# Nanobody mutations against a YCII-related domain-containing protein

The target was a YCII-related domain-containing protein.

Target sequence: MFIANLKYKKSLEEVNKVLESHLEYLDKYYKKGKFICSGRRFFPEMGGIILFNSDNLEEAKKIMYEDPFYTEEIADYEIIEFEAKIYDEKFSDFLISK

Starting nanobody (both chains numbered sequentially): QVQLQESGGGLVQAGGSLRLSCAASGNEFGFPVMGWYRQAPGKERELVASITRIRRTNYADSVKGRFTISRDNAKNTVYLQMNSLKPEDTAVYYCAASEHWRAGSPNYGEDFYDYWGQGTQVTVSS

The predicted pose of the binder on its target:
């Protein structure tokens, strides 16, 4: 399971110009069942968070590099892989079966 | 402070058309989901149409093919074009908005919406 940690490197005005394309990208991967949750990051600075599933780190990077925020250089990306060991019962539907 | 202001209601003959507008303020990125609900006298408030920021739509069966929801993201405004109006369309029409969305078609329940307008009366006479 992965977290993409996005740090904006352009103004909010520049972000807004690409926002609709970014939202279309998000919708595509939510429909594929890859994306779980995403939103605005407020601390330590403005950016975004995407929680998602991927088969491996290489696929995860490929998915992130499709983001209009990546291709238009709106944000820098940190990709964090983790294992969901302890989770709320309501979260179980988002876990990939073997 | 979030505010939703409806306009464009009024009296129209059956078969006629009206266009409702809802201007939203107080959200710097605009609302991910906006919609129109209506409430006729003595009835529960019901969904008419909803739209996401990427213009995915959902319609009540009773208005499909007659009503079109659209939005202008730059103006943070949602519109409802109502054609082929029937006396059964007579209601107070409410604009609604949410700060969140779920991916896919916006077929959300009323409790999903965070903000509501004051309403605009639409009256369709025979």
């Amino acid at each position: 399971m992965f977290i993409a940690n996005l740090k904006y490197k352009k103004s909010l005005e520049e972000v807004n110009k690409v926002l609709e394309s970014h939202l279309e990208y998000l919708d595509k991967y939510y429909k594929k069942g890859k994306f779980i949750c995403s939103g605005r990051r407020f601390f330590p600075e403005m950016g975004g968070i995407i929680l998602f599933n991927s088969d491996n780190l290489e696929e995860a990077k490929k998915i992130m590099y499709e983001d209009p925020f990546y291709t238009e250089e709106i944000a820098d990306y940190e990709i964090i892989e983790f294992e969901a060991k302890i989770y709320d019962e309501k979260f179980s539907d988002f876990l990939i079966s073997k | 402070q979030v505010q939703l202001q409806e306009s464009g209601g009024g009296l129209v003959q059956a078969g006629g058309s009206l266009r409702l507008s809802c201007a939203a303020s107080g959200n710097e990125f605009g609302f991910p989901v906006m919609g129109w609900y209506r409430q006729a006298p003595g009835k529960e408030r019901e969904l008419v149409a909803s739209i996401t920021r990427i213009r995915r739509t959902n319609y009540a069966d009773s208005v499909k093919g007659r009503f079109t929801i659209s939005r202008d993201n730059a103006k943070n405004t949602v519109y409802l074009q109502m054609n082929s109006l029937k006396p059964e369309d007579t209601a107070v029409y409410y604009c609604a908005a949410s700060e969140h969305w779920r991916a896919g078609s916006p077929n959300y329940g009323e409790d999903f919406y965070d903000y509501w307008g004051q309403g605009t009366q639409v009256t369709v006479s025979s």

All structures and binding outcomes here are predictions from modeled interfaces, not measurements.

## The CDR1 and CDR2 loops

The first variant combined E28M and F29W in the nanobody's CDR1 with I54R in CDR2. The starting design, which served as the working design, could not be placed reliably on the target, so the original residues had no assignable contacts. The variant was predicted to bind more weakly. Its placement was also uncertain, leaving the loss unexplained.

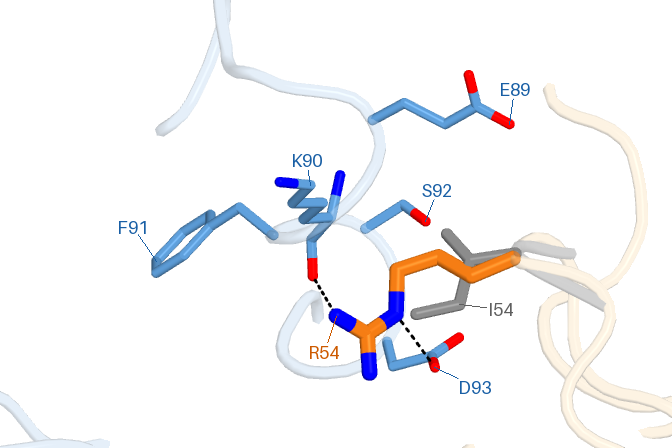
I54R near target Glu89 to Asp93, with the old binder laid onto the new pose, the old side chain gray, the new one orange and target residues blue. These views use one predicted model apiece and draw its polar contacts as dashes; only those that persist from model to model count as bonds in the text.

F29W was then tested alone, enlarging the aromatic ring in CDR1. It was predicted to be neutral, and the binding mode remained unresolved.

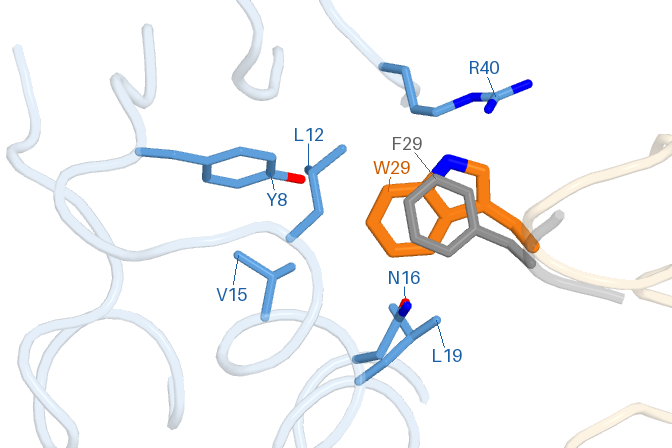
F29W with target Leu12, Val15, Asn16, Leu19 and Arg40.

R53G and I54N removed a charged side chain from CDR2 and made its hydrophobic neighbor polar. The pair was predicted to impair binding, with no dependable structure to show why.

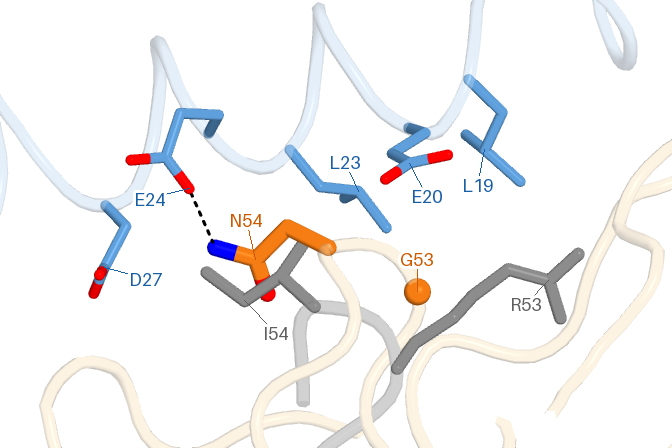
R53G and I54N with target Leu19, Glu20, Leu23, Glu24 and Asp27.

The next variant placed leucine in both loops and shortened Arg53, through F29L, R53S and I54L. The result was a predicted loss, again without a settled orientation.

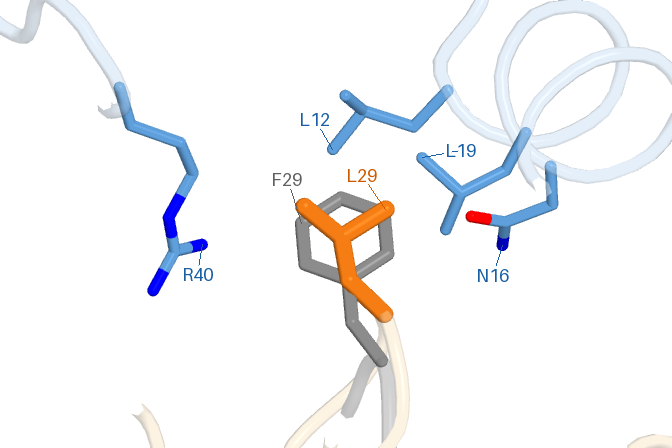
F29L with target Leu12, Asn16, Leu19 and Arg40.

## CDR3 and the adjacent loops

I54Q and R56S put neutral polar residues in CDR2, while G104R added a positive charge to CDR3. Together they were predicted to be harmful, although no contacts could be assigned.

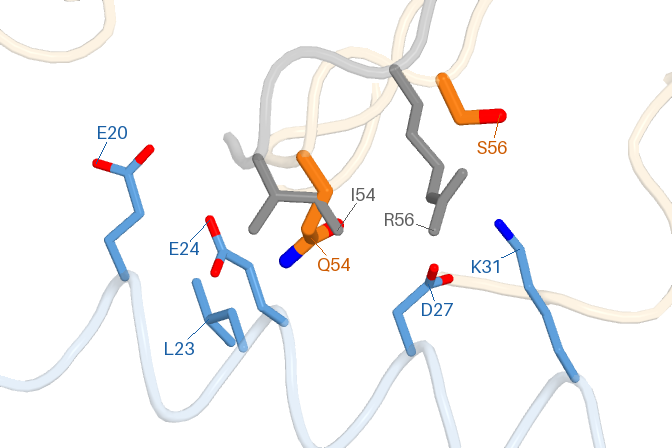
I54Q and R56S with target Glu20, Leu23, Glu24, Asp27 and Lys31.

F29Y, R53Q and A103R added a hydroxyl to CDR1 and moved a positive charge from CDR2 to CDR3. Weaker binding was predicted, and the interface stayed undefined.

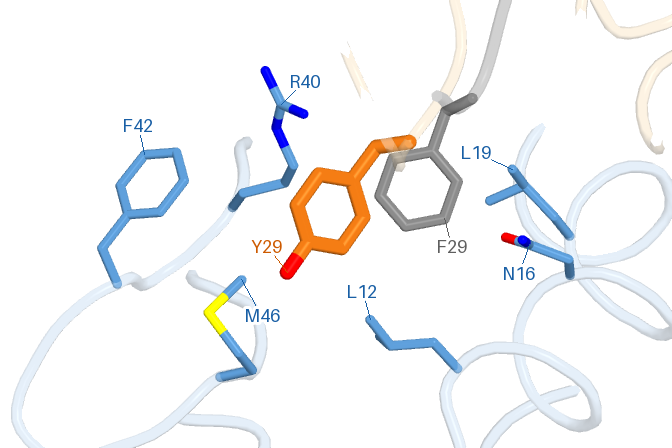
F29Y with target Leu12, Asn16, Leu19, Arg40, Phe42 and Met46.

Another variant joined R55K and T57A in CDR2 to W101R, which traded an aromatic CDR3 residue for a charged one. It was predicted to be deleterious, and the uncertain model could not indicate which mutation mattered.

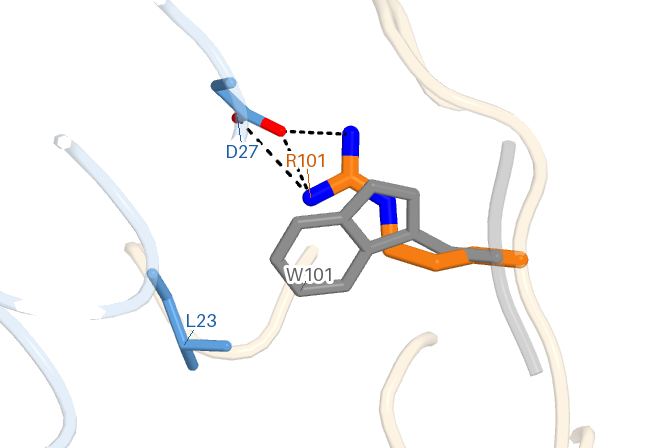
W101R with target Leu23 and Asp27.

## Side chains at positions 28, 29 and 53 to 55

F29S, R53Q and I54N installed three uncharged polar residues. This variant was predicted to bind more weakly and found no reliable placement. The starting sequence remained the working design.

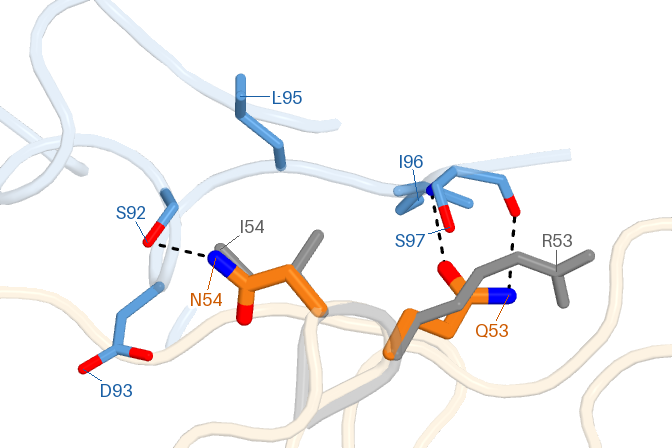
R53Q and I54N near target Ser92, Asp93, Leu95, Ile96 and Ser97, with the old binder laid onto the new pose.

R53Y replaced the CDR2 arginine, whose partners were unknown, with an aromatic residue. It was predicted to improve binding and became the working design. The complex could now be modeled with confidence, with Tyr53 lying against Leu19, Glu20 and Leu23 on a target helix. A broad ring probably covered the two leucines better than a flexible, charged chain.

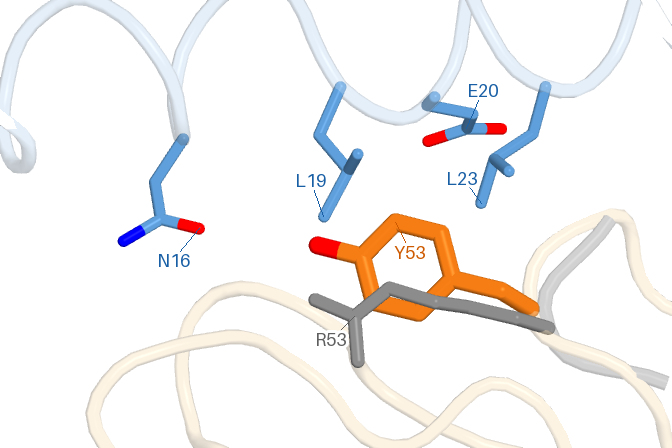
R53Y with target Asn16, Leu19, Glu20 and Leu23.

E28I altered a CDR1 residue whose backbone formed a hydrogen bond with target Asn16. The mutation was predicted to be harmless but was not retained. Ile28 kept the bond, as expected for a main-chain interaction, and the nanobody's Phe29 gained contact with target Leu19.

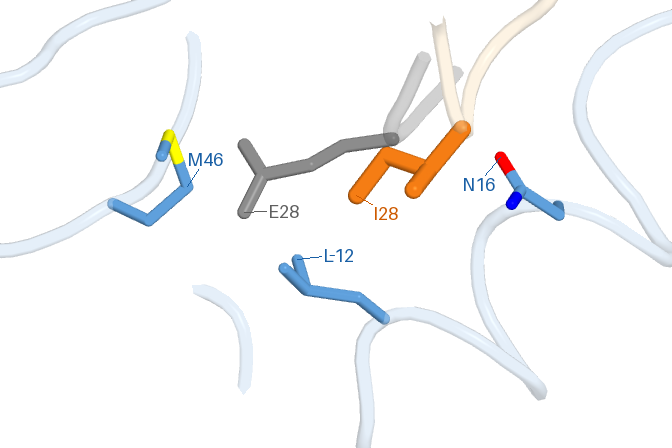
E28I with target Leu12, Asn16 and Met46.

I54T changed the CDR2 isoleucine that rested on target Leu23, Glu24 and Asp27. A large predicted loss followed, and the complex could no longer be modeled reliably. Threonine is branched like isoleucine but smaller and polar, so it probably offered too little hydrophobic surface to Leu23 and the carbon portions of the two acids.

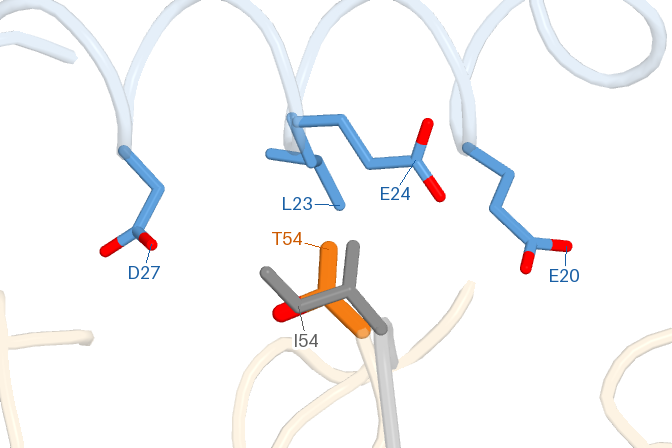
I54T with target Glu20, Leu23, Glu24 and Asp27.

F29L was next paired with R55Y. Phe29 had contacted target Leu12, Asn16 and Arg40, and Arg55 had formed a salt bridge with target Glu20. The pair was predicted to be neutral and was set aside. Leu29 kept Leu12 and Arg40, while Tyr55 leaned on Glu20 and hydrogen-bonded to it. The nanobody also gained a salt bridge from Glu28 to target Arg40 and a backbone hydrogen bond from Gly30 to target Asn16, which may have offset the lost contacts.

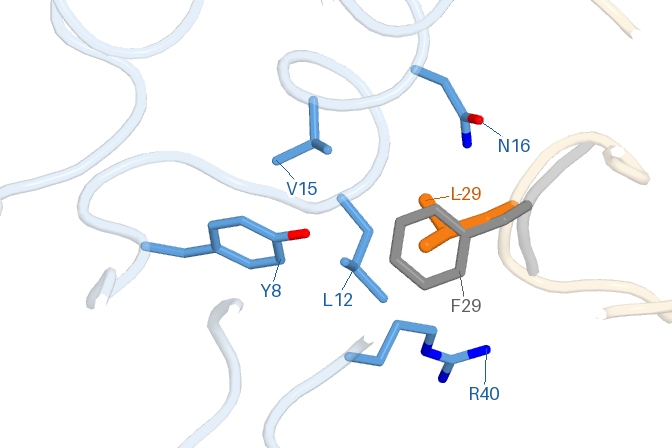
F29L with target Tyr8, Leu12, Val15, Asn16 and Arg40.

## Positions 101 to 103 and the surrounding contacts

W101Q and A103Y changed two CDR3 residues, of which Trp101 had touched target Leu23 and Ala103 target Tyr30. The variant was predicted to bind much more tightly and became the working design. Gln101 had no lasting target contact, whereas Tyr103 lay against target Asp27 and Tyr30 and hydrogen-bonded to Asp27. The nanobody's Glu28 also formed a salt bridge with target Arg40. Tyrosine plausibly suited this patch by offering both a ring and a hydroxyl, although neither mutation was tested alone.

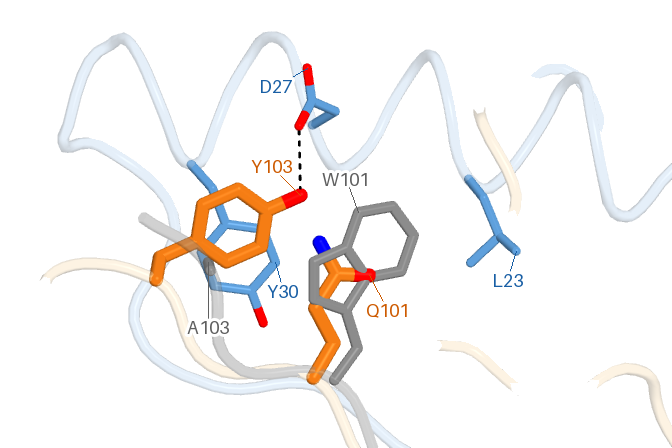
W101Q and A103Y with target Leu23, Asp27 and Tyr30.

E28I returned alongside P32L in CDR1 and R102S in CDR3. Glu28 now held the salt bridge to target Arg40, while Pro32 and Arg102 had no consistent partners. The combination was predicted to be beneficial, and all three mutations entered the working design. Ile28 only grazed target Asn16 and Ser102 stayed clear of the target, but Leu32 reached target Leu23 and Phe29 gained target Leu19. Better coverage of these leucines may have outweighed the lost salt bridge, though the contributions could not be separated.

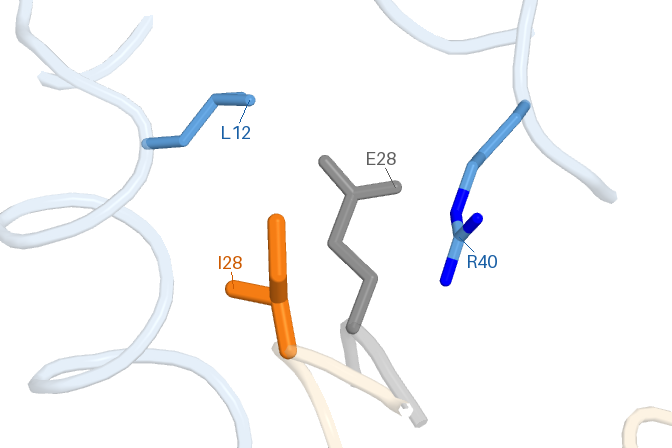
E28I with target Leu12 and Arg40.

Q101Y and Y103A shifted the CDR3 tyrosine by two positions. Gln101 had made no persistent contact, while Tyr103 had engaged target Asp27 and Tyr30. The predicted loss was large. Tyr101 only brushed Asp27, and Ala103 kept Tyr30 but lost both the packing and the hydrogen bond with Asp27. The ring apparently could not serve the same role from position 101.

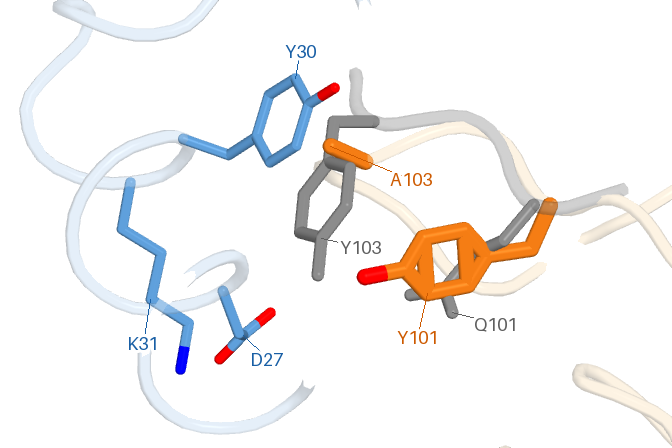
Q101Y and Y103A with target Asp27, Tyr30 and Lys31.

I54L and Y103G changed the isoleucine over target Leu23, Glu24 and Asp27 and the tyrosine over target Asp27 and Tyr30. This variant was predicted to bind far more weakly. Leu54 preserved all three partners, but Gly103 held none, and the nanobody's Arg56 no longer packed against Asp27. Removal of Tyr103 was the likelier cause, as in the preceding variant, although a cost from Leu54 could not be excluded.

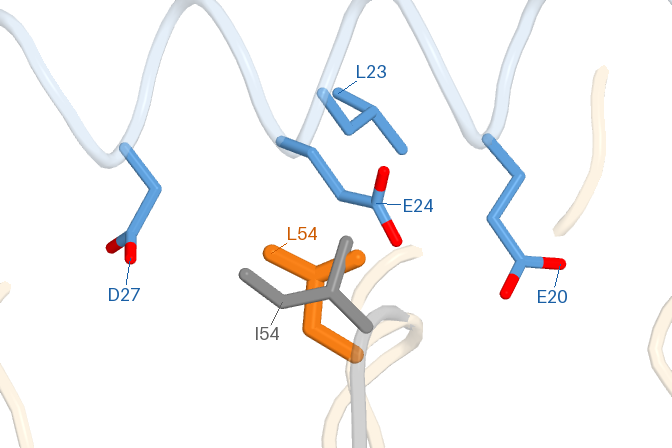
I54L with target Glu20, Leu23, Glu24 and Asp27.

## Position 53 and its neighbors

F29L and Y53A removed two aromatic rings. Phe29 had spanned target Leu12, Val15, Asn16, Leu19 and Arg40, and Tyr53 had covered target Glu20 and Leu23. The pair was predicted to impair binding. Leu29 retained only Asn16, and Ala53 scarcely reached its two partners, so reduced packing at either site could account for the result.

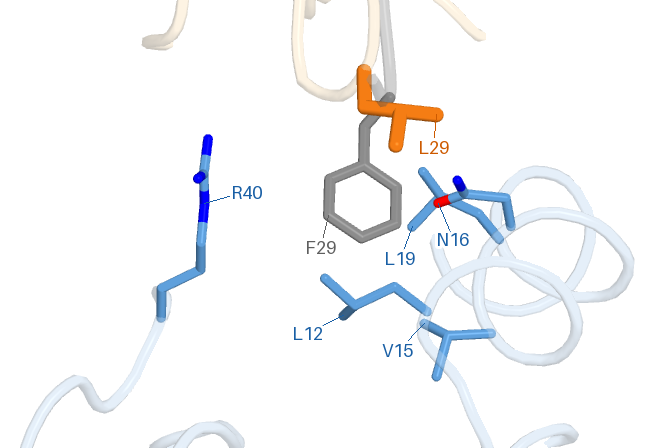
F29L with target Leu12, Val15, Asn16, Leu19 and Arg40.

Y53L put an aliphatic side chain in place of the ring on target Glu20 and Leu23. Binding was predicted to weaken. Leu53 touched the same two residues, so the contacts did not explain the loss, but tyrosine's larger, flatter surface may have fitted the helix better.

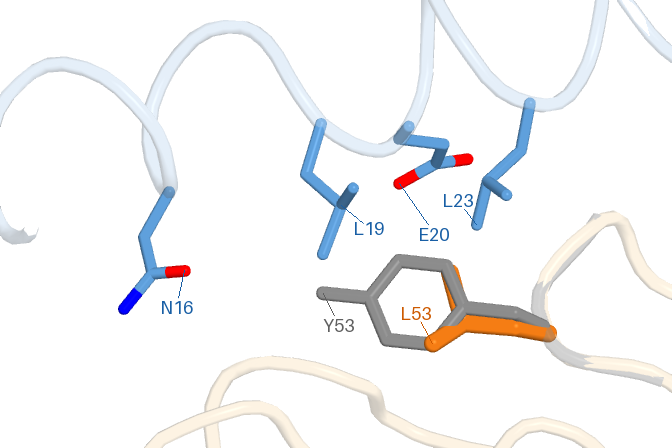
Y53L with target Asn16, Leu19, Glu20 and Leu23.

Y53R restored the original arginine over target Glu20 and Leu23, while N58D changed a CDR2 residue with no stable target contact. The variant was predicted to be harmful. Arg53 kept only Leu23, Asp58 made no lasting contact, and the nanobody's framework Asn73 lost its hydrogen bond to Glu20. This agreed with the earlier preference for tyrosine, although the added negative charge may also have contributed.

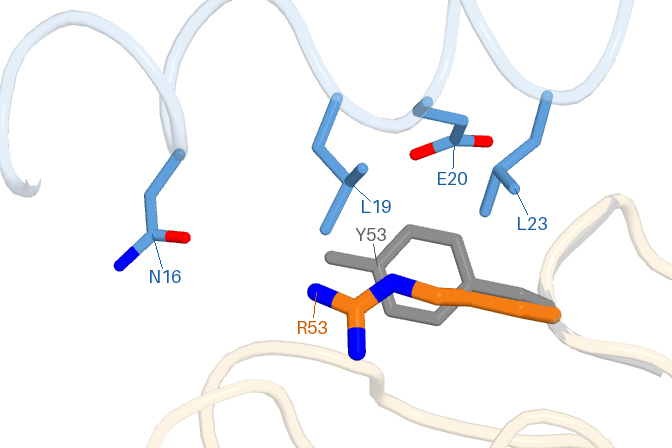
Y53R with target Asn16, Leu19, Glu20 and Leu23.

## The interface as a whole

The best design carried E28I, P32L, R53Y, W101Q, R102S and A103Y. It was predicted to bind much more tightly than the starting nanobody, through a confidently modeled interface.

Final sequence: QVQLQESGGGLVQAGGSLRLSCAASGNIFGFLVMGWYRQAPGKERELVASITYIRRTNYADSVKGRFTISRDNAKNTVYLQMNSLKPEDTAVYYCAASEHQSYGSPNYGEDFYDYWGQGTQVTVSS

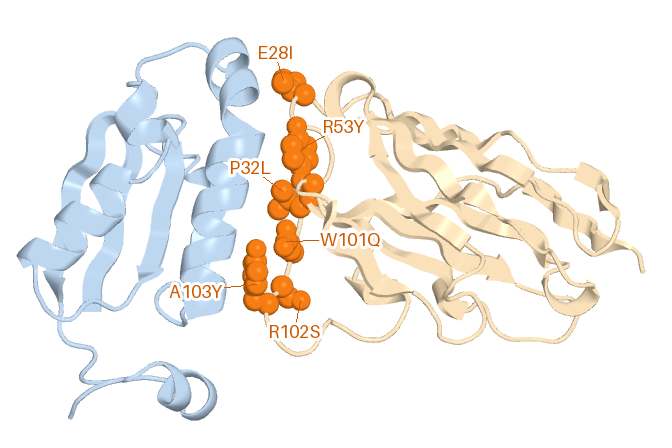
The final complex, with the target pale blue, the binder pale orange and side chains that differ from the start shown as orange spheres.

The predictions favored hydrophobic coverage of the target's helical surface from Leu12 to Lys31. Target Leu23 was central, meeting the nanobody's Leu32, Tyr53 and Ile54. Single mutations supported tyrosine over arginine or leucine at position 53, and isoleucine over threonine at 54. Phe29 covered the patch around target Leu12, Val15 and Leu19, although leucine was tolerated there in one combination. Position 103 appeared to need a ring that could pack against target Tyr30 while hydrogen-bonding to Asp27, an inference drawn from paired mutations.

The target's acidic residues were matched by hydrogen-bond donors and positive charges. The nanobody's Arg55 and Asn73 engaged target Glu20, and its Arg56 formed a salt bridge with target Asp27, despite lying near the like charge of target Lys31. Salt bridges did not always appear essential, since variants that gave up those from positions 28 or 55 carried no net predicted penalty. The predictions argued against a small polar residue at 54, against replacing the ring at 53, and against shrinking Tyr103 to alanine or glycine.